Editing a nanobody against a Henriciella SRPBCC family protein

On this SRPBCC family protein from Henriciella, the binder covers a surface of helices and loops drawn mainly from the two ends of the chain, where hydrophobic side chains lie beside charged ones. The structures and outcomes here are all computed, with no affinity measurements behind them.

Target sequence: MTQHVIEDDFATLTAPTTLLIKRWLPGKRERVWDYLTDSDLRRKWLAAGDMAPTPGHKFTLTWRNDDLSPDAPAPEGKSGEHSLDSEIVTFDPPEKLEFRWGNGTVTFKLEQKGEKTLLTLTHTGIETRSGRVGISTGWHSHLDLLVSEVSGTERDAFWTKYEALNKIYEERVPA

Starting nanobody (VHH): EVQLVESGGGVVQPGGSLRLSCVASRIIYRLILMAWYRQTPGNQRDWLATIFLDDTIRYADSVKGRFTVSRDNAKNTVYLQMNSLRPEDTALYYCRDILGRYWGQGTLVTVSS

In silico complex, binder last:
């Protein structure tokens, strides 16, 4: 059983414009898979949007981060709804989900490790430093909510964690 | 391995004061985002206050004006000063490291005549 080490929760760059971030989740890959692919479950930690299990399927992800952050206001300019038009690249349950994100790709990989699932997220094509800071902050904050949802444990307000992590990632992301 | 240790709980009369301490081990990431909660039997933990790295503090309405949070980075400690205590403040008080998702074991506060 892997002991939780907070440093392992942080996103890192595996190439100049590619980030990697991991989470240990309790239970089977099949349950975690539902939190990635079912719009009603995914909106609880990330974004709504119906996915068909077909490479090439176009769909829209819609974020309402204010709904994830009771009692904590959004930073200036970040409140409200935003959306991303995307396309399924790989839909291989319960192991791999891959979809487009602008000029890049987001890949979720799930590995069964005994009674736990290791989730690995790779996000490619993040061309600017400010983008790498923002996207690292966002994924870290959202993935911590996923851990809480899957574990049935206390949720922390999204914007509270986001604002603290943004300052940390400004320090951690190379120039 | 214990990452957070609360202390300072005890029995106090209504209107009294107590100061709680939360000592963090070195594995807590810089005390960046620390919070206080409390819990009564049979209920979920209630959020009380959060302190940020820049010393900004947010309070729940139920304790605003009566409770104060502070931090001493040299001692890896976060404090909760509780004034004007009421019987409904009786609870087990926890600190939380939000970034690491760690809870302390709690310290009991009893407010009674």
């Amino acid at each position: 059983m892997t002991q939780h080490v907070i440093e392992d929760d942080f996103a890192t760059l595996t190439a100049p414009t590619t980030l990697l971030i991991k989470r240990w989740l309790p239970g089977k890959r099949e349950r975690v898979w539902d939190y990635l692919t079912d719009s009603d479950l995914r909106r609880k930690w990330l974004a709504a949007g119906d996915m068909a299990p077909t490479p090439g399927h176009k769909f829209t992800l819609t974020w309402r981060n204010d709904d994830l952050s009771p009692d904590a206001p959004a930073p200036e300019g970040k409140s409200g709804e935003h959306s991303l038009d995307s396309e399924i690249v790989t839909f291989d349950p319960p192991e791999k989900l891959e979809f487009r994100w602008g000029n890049g790709t987001v890949t979720f990989k799930l590995e069964q490790k005994g009674e736990k699932t290791l989730l690995t997220l790779t996000h490619t094509g993040i061309e600017t430093r400010s983008g790498r800071v923002g996207i690292s902050t966002g994924w870290h904050s959202h993935l911590d909510l996923l851990v809480s949802e899957v574990s049935g444990t206390e949720r922390d307000a999204f914007w509270t964690k986001y604002e603290a992590l943004n300052k940390i990632y400004e320090e951690r992301v190379p120039a | 391995e214990v990452q957070l240790v609360e202390s300072g709980g005890g029995v106090v009369q209504p209107g009294g004061s107590l100061r709680l301490s939360c000592v963090a081990s070195r594995i807590i990431y810089r005390l960046i985002l620390m919070a206080w909660y409390r819990q009564t039997p049979g209920n979920q933990r209630d959020w009380l206050a959060t302190i940020f790295l820049d010393d900004t503090i947010r309070y729940a309405d139920s304790v605003k004006g009566r409770f104060t949070v502070s931090r001493d980075n040299a001692k890896n400690t976060v404090y909760l000063q509780m004034n004007s205590l009421r019987p409904e403040d009786t609870a087990l008080y926890y600190c939380r490291d939000i970034l690491g998702r760690y809870w302390g074991q709690g310290t009991l506060v009893t407010v009674s005549s």

Numbering is sequential along each chain and follows no antibody scheme. Edits are always to the binder, and each design is compared with the running best, initially the starting nanobody.

Leu33Gly, in CDR1, gives a predicted loss. Leucine rests against target Thr160 and Ala164, whereas glycine makes no steady contact. The binder shifts, and its Phe52 and Ile98 lose their packing too, suggesting that the leucine helps seat the neighboring loops.

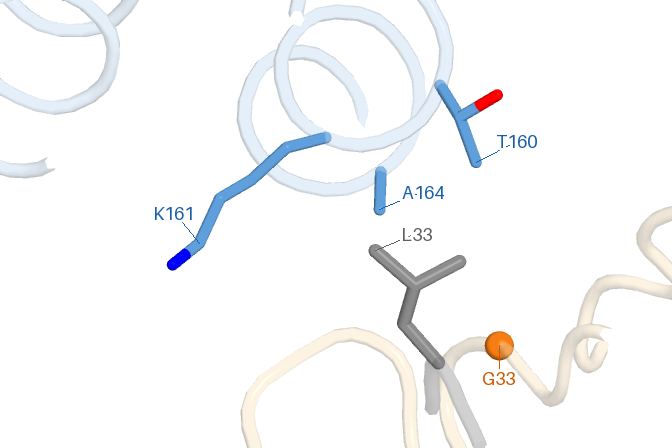
Leu33Gly beside target Thr160, Lys161 and Ala164, with the old side chain in gray, the new in orange and target residues in blue. Here and below, any dashes link polar atoms that lie close in one sampled model; some don't hold up in repeat predictions, and the text doesn't count them.

Ile32Leu/Arg58Met comes out far behind in the prediction. In CDR1, Ile32 packs against target Ile168; in CDR2, Arg58 lies on target Ala72 and Pro73 and hydrogen-bonds to the Asp71 backbone. Methionine cannot donate that bond, but the variant has no reliable placement, and either edit could be responsible.

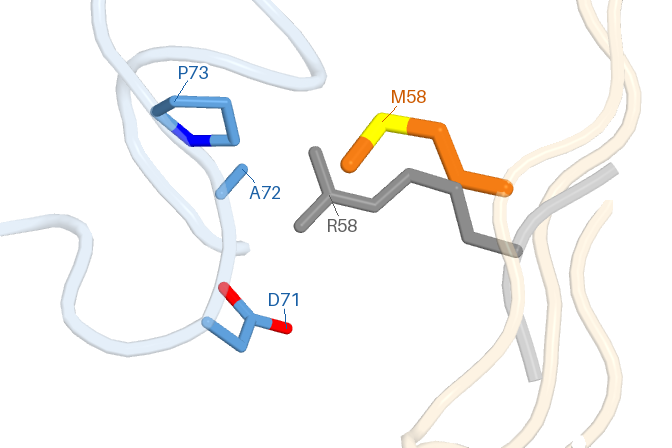
Arg58Met near target Asp71, Ala72 and Pro73.

The CDR3 edits Arg96Val/Ile98Val/Leu99Ile/Tyr102Phe bring a large predicted loss. The original residues engage target Asp156, Lys161, Ile6, Leu165 and His4. Valine cannot keep Arg96's salt bridge to target Asp156, a possible cause, though the new binding position is too uncertain to tell.

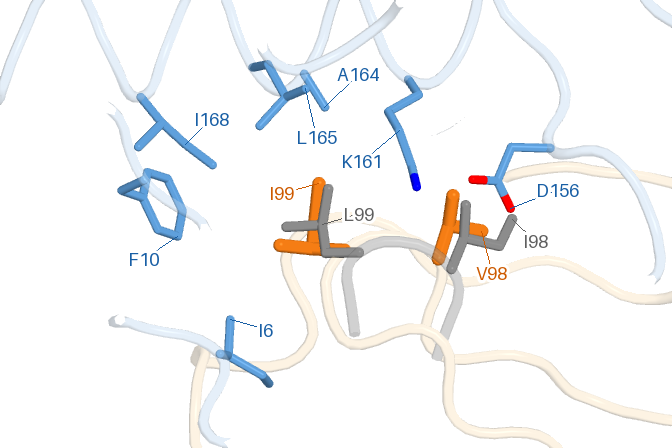
Leu99Ile and Ile98Val near target Asp156, Lys161 and Leu165.

With Tyr29Lys/Arg30Met/Leu33Tyr/Tyr102Ser, the predicted loss is large. Lysine puts a charge where CDR1's Tyr29 covers hydrophobic target Ile6, Phe10 and Ile168, and methionine gives up Arg30's salt bridge to target Glu171. The other edits enlarge one contact residue and shrink another. No dependable pose emerges to distinguish their effects.

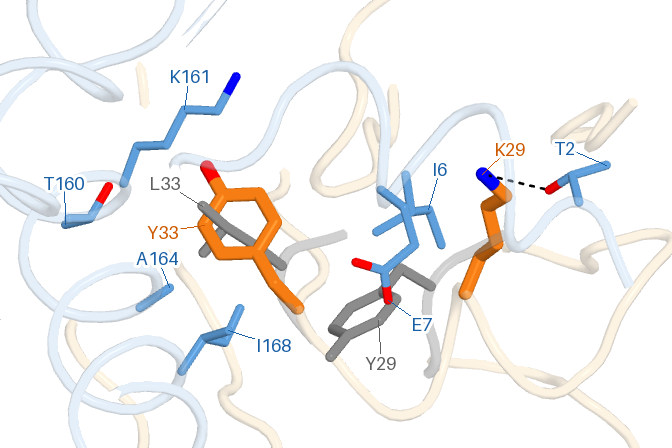
Leu33Tyr and Tyr29Lys near target Ile6, Thr160, Ala164 and Ile168.

Ile32Val/Phe52Arg falls well behind in the prediction. Valine shortens the side chain touching target Ile168, while arginine replaces the CDR2 ring on target Thr160 with a flexible, charged group. Either could weaken packing, but the model cannot place this binder with confidence.

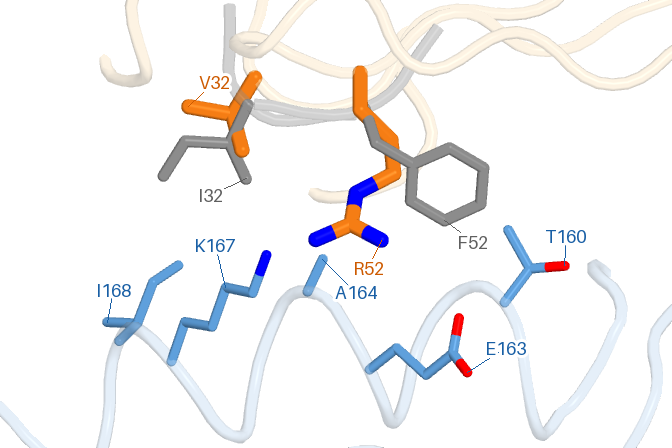
Phe52Arg and Ile32Val near target Thr160 and Ile168.

For Arg96Leu/Tyr102Gly, the result is a large predicted loss. Leucine cannot pair with target Asp156 as arginine does, and glycine strips the side chain from a residue that hydrogen-bonds to the target's His4 backbone. CDR3 may lose support on both sides, although the pose is unresolved.

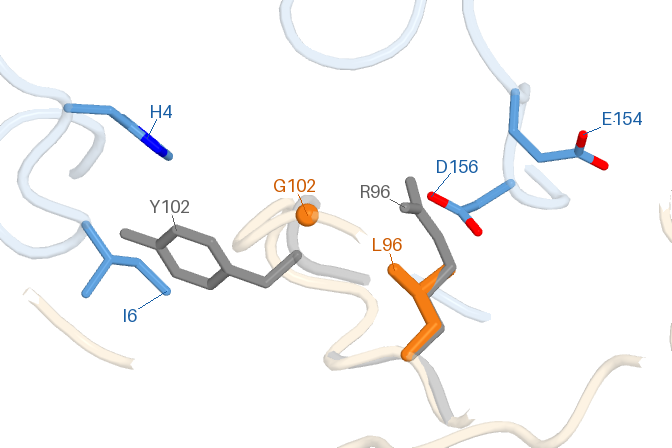
Arg96Leu and Tyr102Gly, laid onto the earlier pose, near target His4 and Asp156.

Asp97Met/Leu99Ala, both in CDR3, comes out far behind in the prediction. Asp97 only grazes target Ile6, while Leu99 packs against target Ile6 and Leu165. Alanine probably leaves that greasy patch underfilled, but with no trustworthy pose the methionine cannot be excluded as a cause.

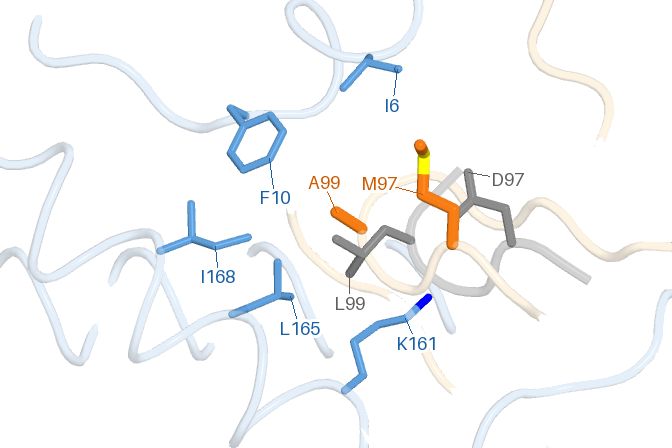
Leu99Ala and Asp97Met near target Ile6 and Leu165.

Gly100Gln/Tyr102Phe yields a predicted loss. Glutamine adds bulk where CDR3 skims target His4 and Ile6, and phenylalanine removes the hydroxyl from the tyrosine that bonds to the target's His4 backbone. The new placement is uncertain, leaving the cause open.

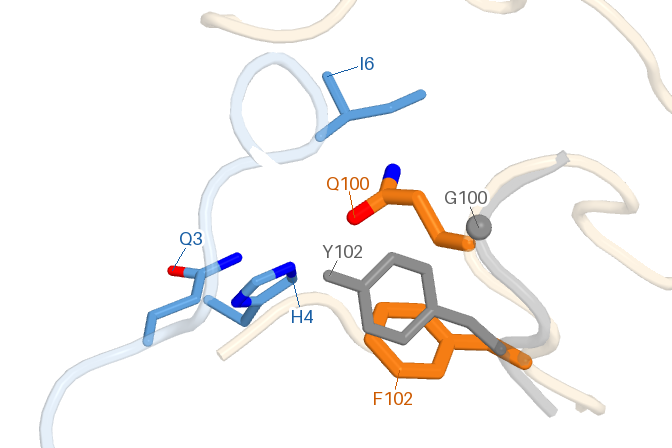
Gly100Gln and Tyr102Phe near target Gln3, His4 and Ile6.

Ile28Thr/Thr56Asn comes out ahead in the prediction and becomes the running best. Neither position, in CDR1 and CDR2 respectively, steadily touches the target before or after, so their contacts do not explain the gain. Elsewhere, binder Arg58 trades its bond to the target's Asp71 backbone for a salt bridge to target Glu163, and binder Tyr102 settles against target Ile6.

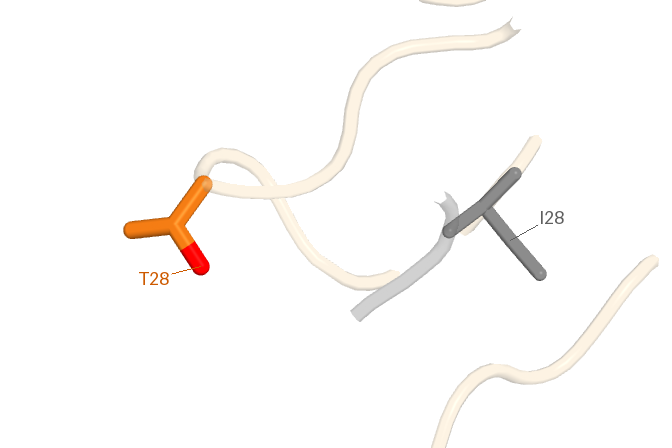
Ile28Thr, with the old binder laid onto the new pose and no target residue close enough to draw.

Thr28Pro/Arg30Gly/Phe52Leu/Leu99Ile brings a predicted gain, and all these edits carry forward. Proline reaches target Ile6, which threonine does not, and isoleucine adds target Ile168 to leucine's contact with Leu165. Arg30 already lacks a steady partner in the preceding model, as does the glycine replacing it, while Leu52 only brushes target Thr160. Binder Tyr29 picks up target Phe10 and Ile168. Better hydrophobic packing plausibly outweighs the salt bridges lost to target Glu154 and Glu163, though no single edit can take the credit.

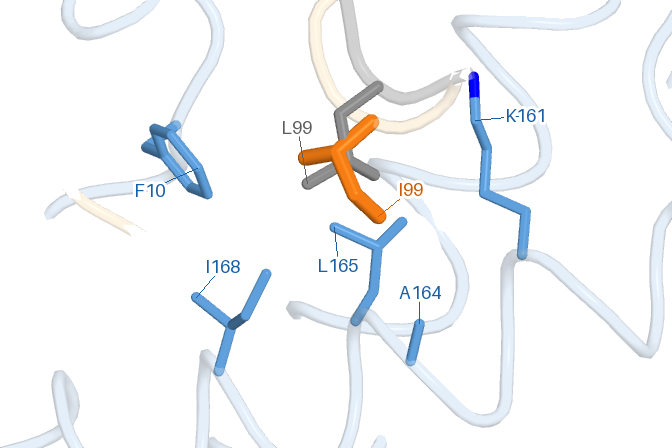
Leu99Ile among target Phe10, Leu165 and Ile168.

Tyr29Phe/Tyr102Asp produces a large predicted loss. Phenylalanine retains a ring suited to target Ile6, Phe10 and Ile168. Aspartate, however, replaces a tyrosine that now both packs against and hydrogen-bonds to target His4 and Ile6. That harsher change is the likelier cause, but no reliable pose supports the inference.

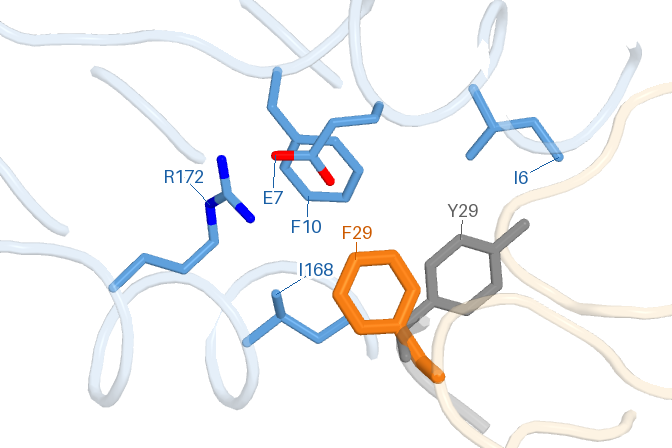
Tyr29Phe near target Ile6, Phe10 and Ile168.

Leu52Ser/Ile98Arg/Ile99Met/Gly100Phe lands far behind in the prediction. Ser52 stays at the margin, arginine adds salt bridges to target Glu154 and Asp156, and phenylalanine packs against target Ile6 and Phe10. Meanwhile, methionine gives up target Ile168, and CDR1 loses contacts with target Ile6, Lys161 and Ile168. The bulkier CDR3 may be making its new contacts at CDR1's expense.

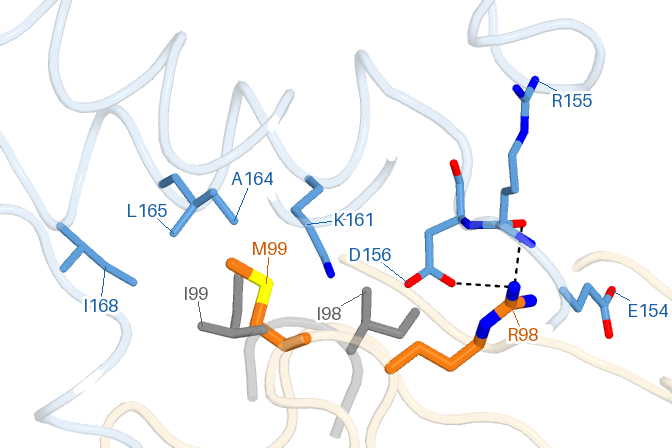
Ile99Met and Ile98Arg near target Glu154, Asp156, Lys161 and Leu165.

A large predicted loss follows Leu33Tyr/Leu53Tyr/Ile98Lys/Ile99Met. Leu53 hardly meets target Lys167, but the other original residues pack along target Asp156, Thr160, Lys161, Ala164, Leu165 and Ile168. Longer or bulkier replacements may crowd this surface, although the model finds no convincing arrangement.

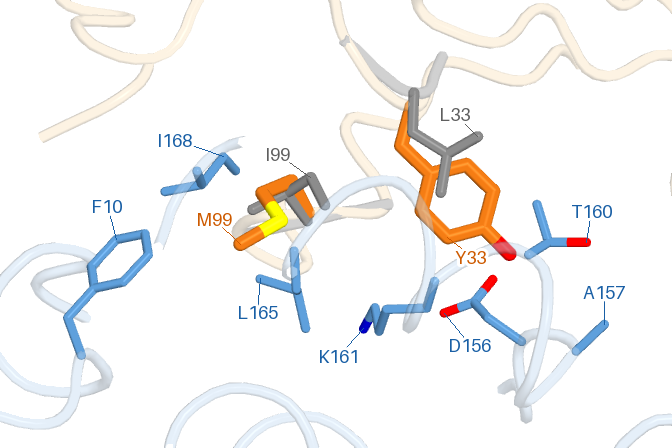
Ile99Met and Leu33Tyr, laid onto the earlier pose, near target Thr160, Lys161, Leu165 and Ile168.

Leu53Asp, in CDR2, gives a predicted gain and becomes the running best. Where leucine only grazes target Lys167, aspartate forms a salt bridge with it. Binder Ile32 also gains packing on that lysine, and binder Leu52 on target Glu163, while binder Gly100 loses a backbone bond to target His4. This edit stands alone, and charge pairing is the likely reason it helps.

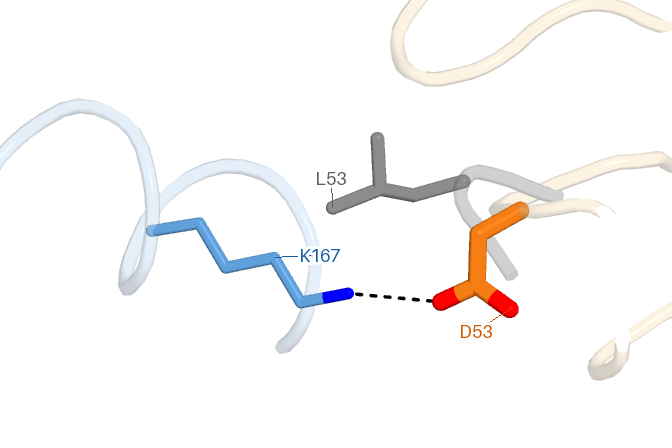
Leu53Asp beside target Lys167.

Ile98Glu/Gly100Ile/Arg101Asn/Tyr102Ala comes out far behind in the prediction. Glutamate puts a negative charge at a position that faced target Asp156, asparagine gives up Arg101's salt bridges to target Asp9 and Asp144, and alanine loses target Ile6. The binder adopts a different pose, with Glu98 at target Thr128 and Ser130 and Ile100 on target Leu84, perhaps because CDR3 no longer matches its acidic partners.

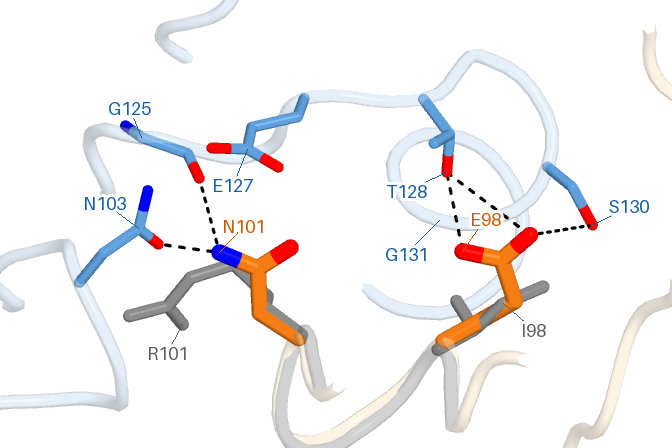
Arg101Asn and Ile98Glu, with the old binder laid onto the new pose, near target Gly125, Thr128 and Ser130.

Leu33Val/Arg101His results in a large predicted loss. Valine keeps target Ala164 but no longer reaches Thr160 or Lys161. Histidine hydrogen-bonds to target Asp144 and Lys161 in place of arginine's salt bridges to Asp9 and Asp144. Binder Tyr29 and Ile32 also lose packing, and new framework contacts apparently do not compensate.

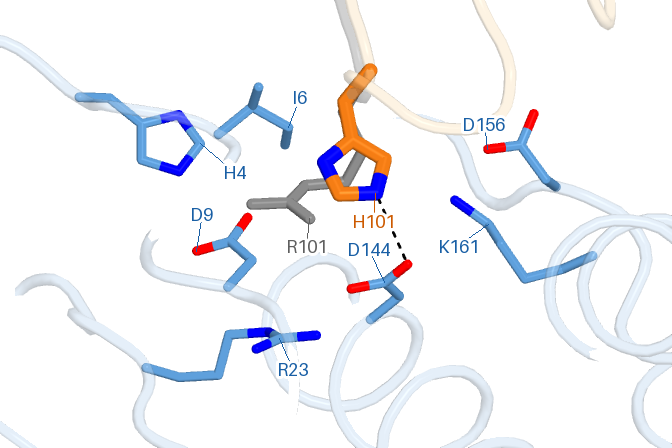
Arg101His near target Asp9, Arg23, Asp144 and Lys161.

Pro28Glu/Ile98Ser/Arg101Lys/Tyr102Ser finishes well behind in the prediction. Lysine preserves the salt bridges to target Asp9 and Asp144, and Ser98 keeps the backbone bond to target Lys161. However, positions 28 and 102 both let go of target Ile6, and position 98 stops packing on target Asp156. Keeping the charge pairs seems insufficient when the surrounding packing goes.

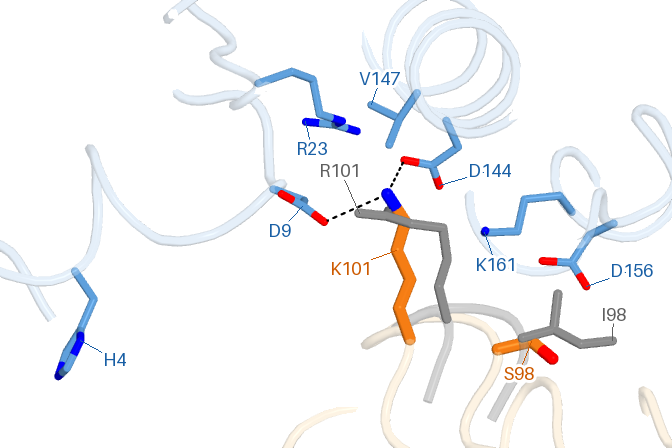
Arg101Lys and Ile98Ser near target Asp9, Asp144, Asp156 and Lys161.

The best design overall is the one completed by Leu53Asp. It differs from the start by Ile28Pro/Arg30Gly/Phe52Leu/Leu53Asp/Thr56Asn/Leu99Ile, comes out far ahead of it in the prediction, and has a confidently modelled interface.

Its sequence: EVQLVESGGGVVQPGGSLRLSCVASRIPYGLILMAWYRQTPGNQRDWLATILDDDNIRYADSVKGRFTVSRDNAKNTVYLQMNSLRPEDTALYYCRDIIGRYWGQGTLVTVSS

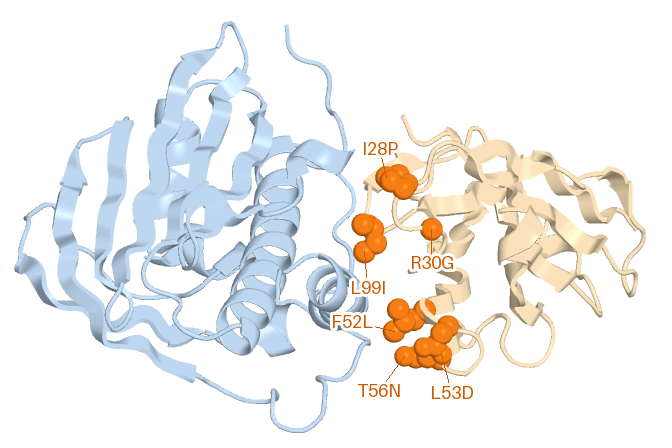
The whole final complex, with the target pale blue, the binder pale orange and side chains that differ from the start as orange spheres.

The predictions favor a binder that covers the target's hydrophobic Ile6, Phe10, Leu165 and Ile168, using rings at binder positions 29 and 102, proline at 28, and branched aliphatic side chains at 32 and 99. Binder Leu33 fills the space over target Thr160, Lys161 and Ala164, while Ile98 packs on target Asp156 and bonds through its backbone to target Lys161.

Around that packing, they favor complementary charges: binder Asp53 for target Lys167, Arg96 for target Asp156, and Arg101 for target Asp9 and Asp144, despite the nearby positive target Arg23 and Lys161. Framework Tyr37 and Trp103 rest against target Glu154.

The predictions argue against cutting back binder Leu33, replacing Tyr102, removing the CDR3 arginines or loading CDR3 with extra bulk. Only Leu33Gly and Leu53Asp are tested alone, so the other preferences rest on combined edits and modelled contacts.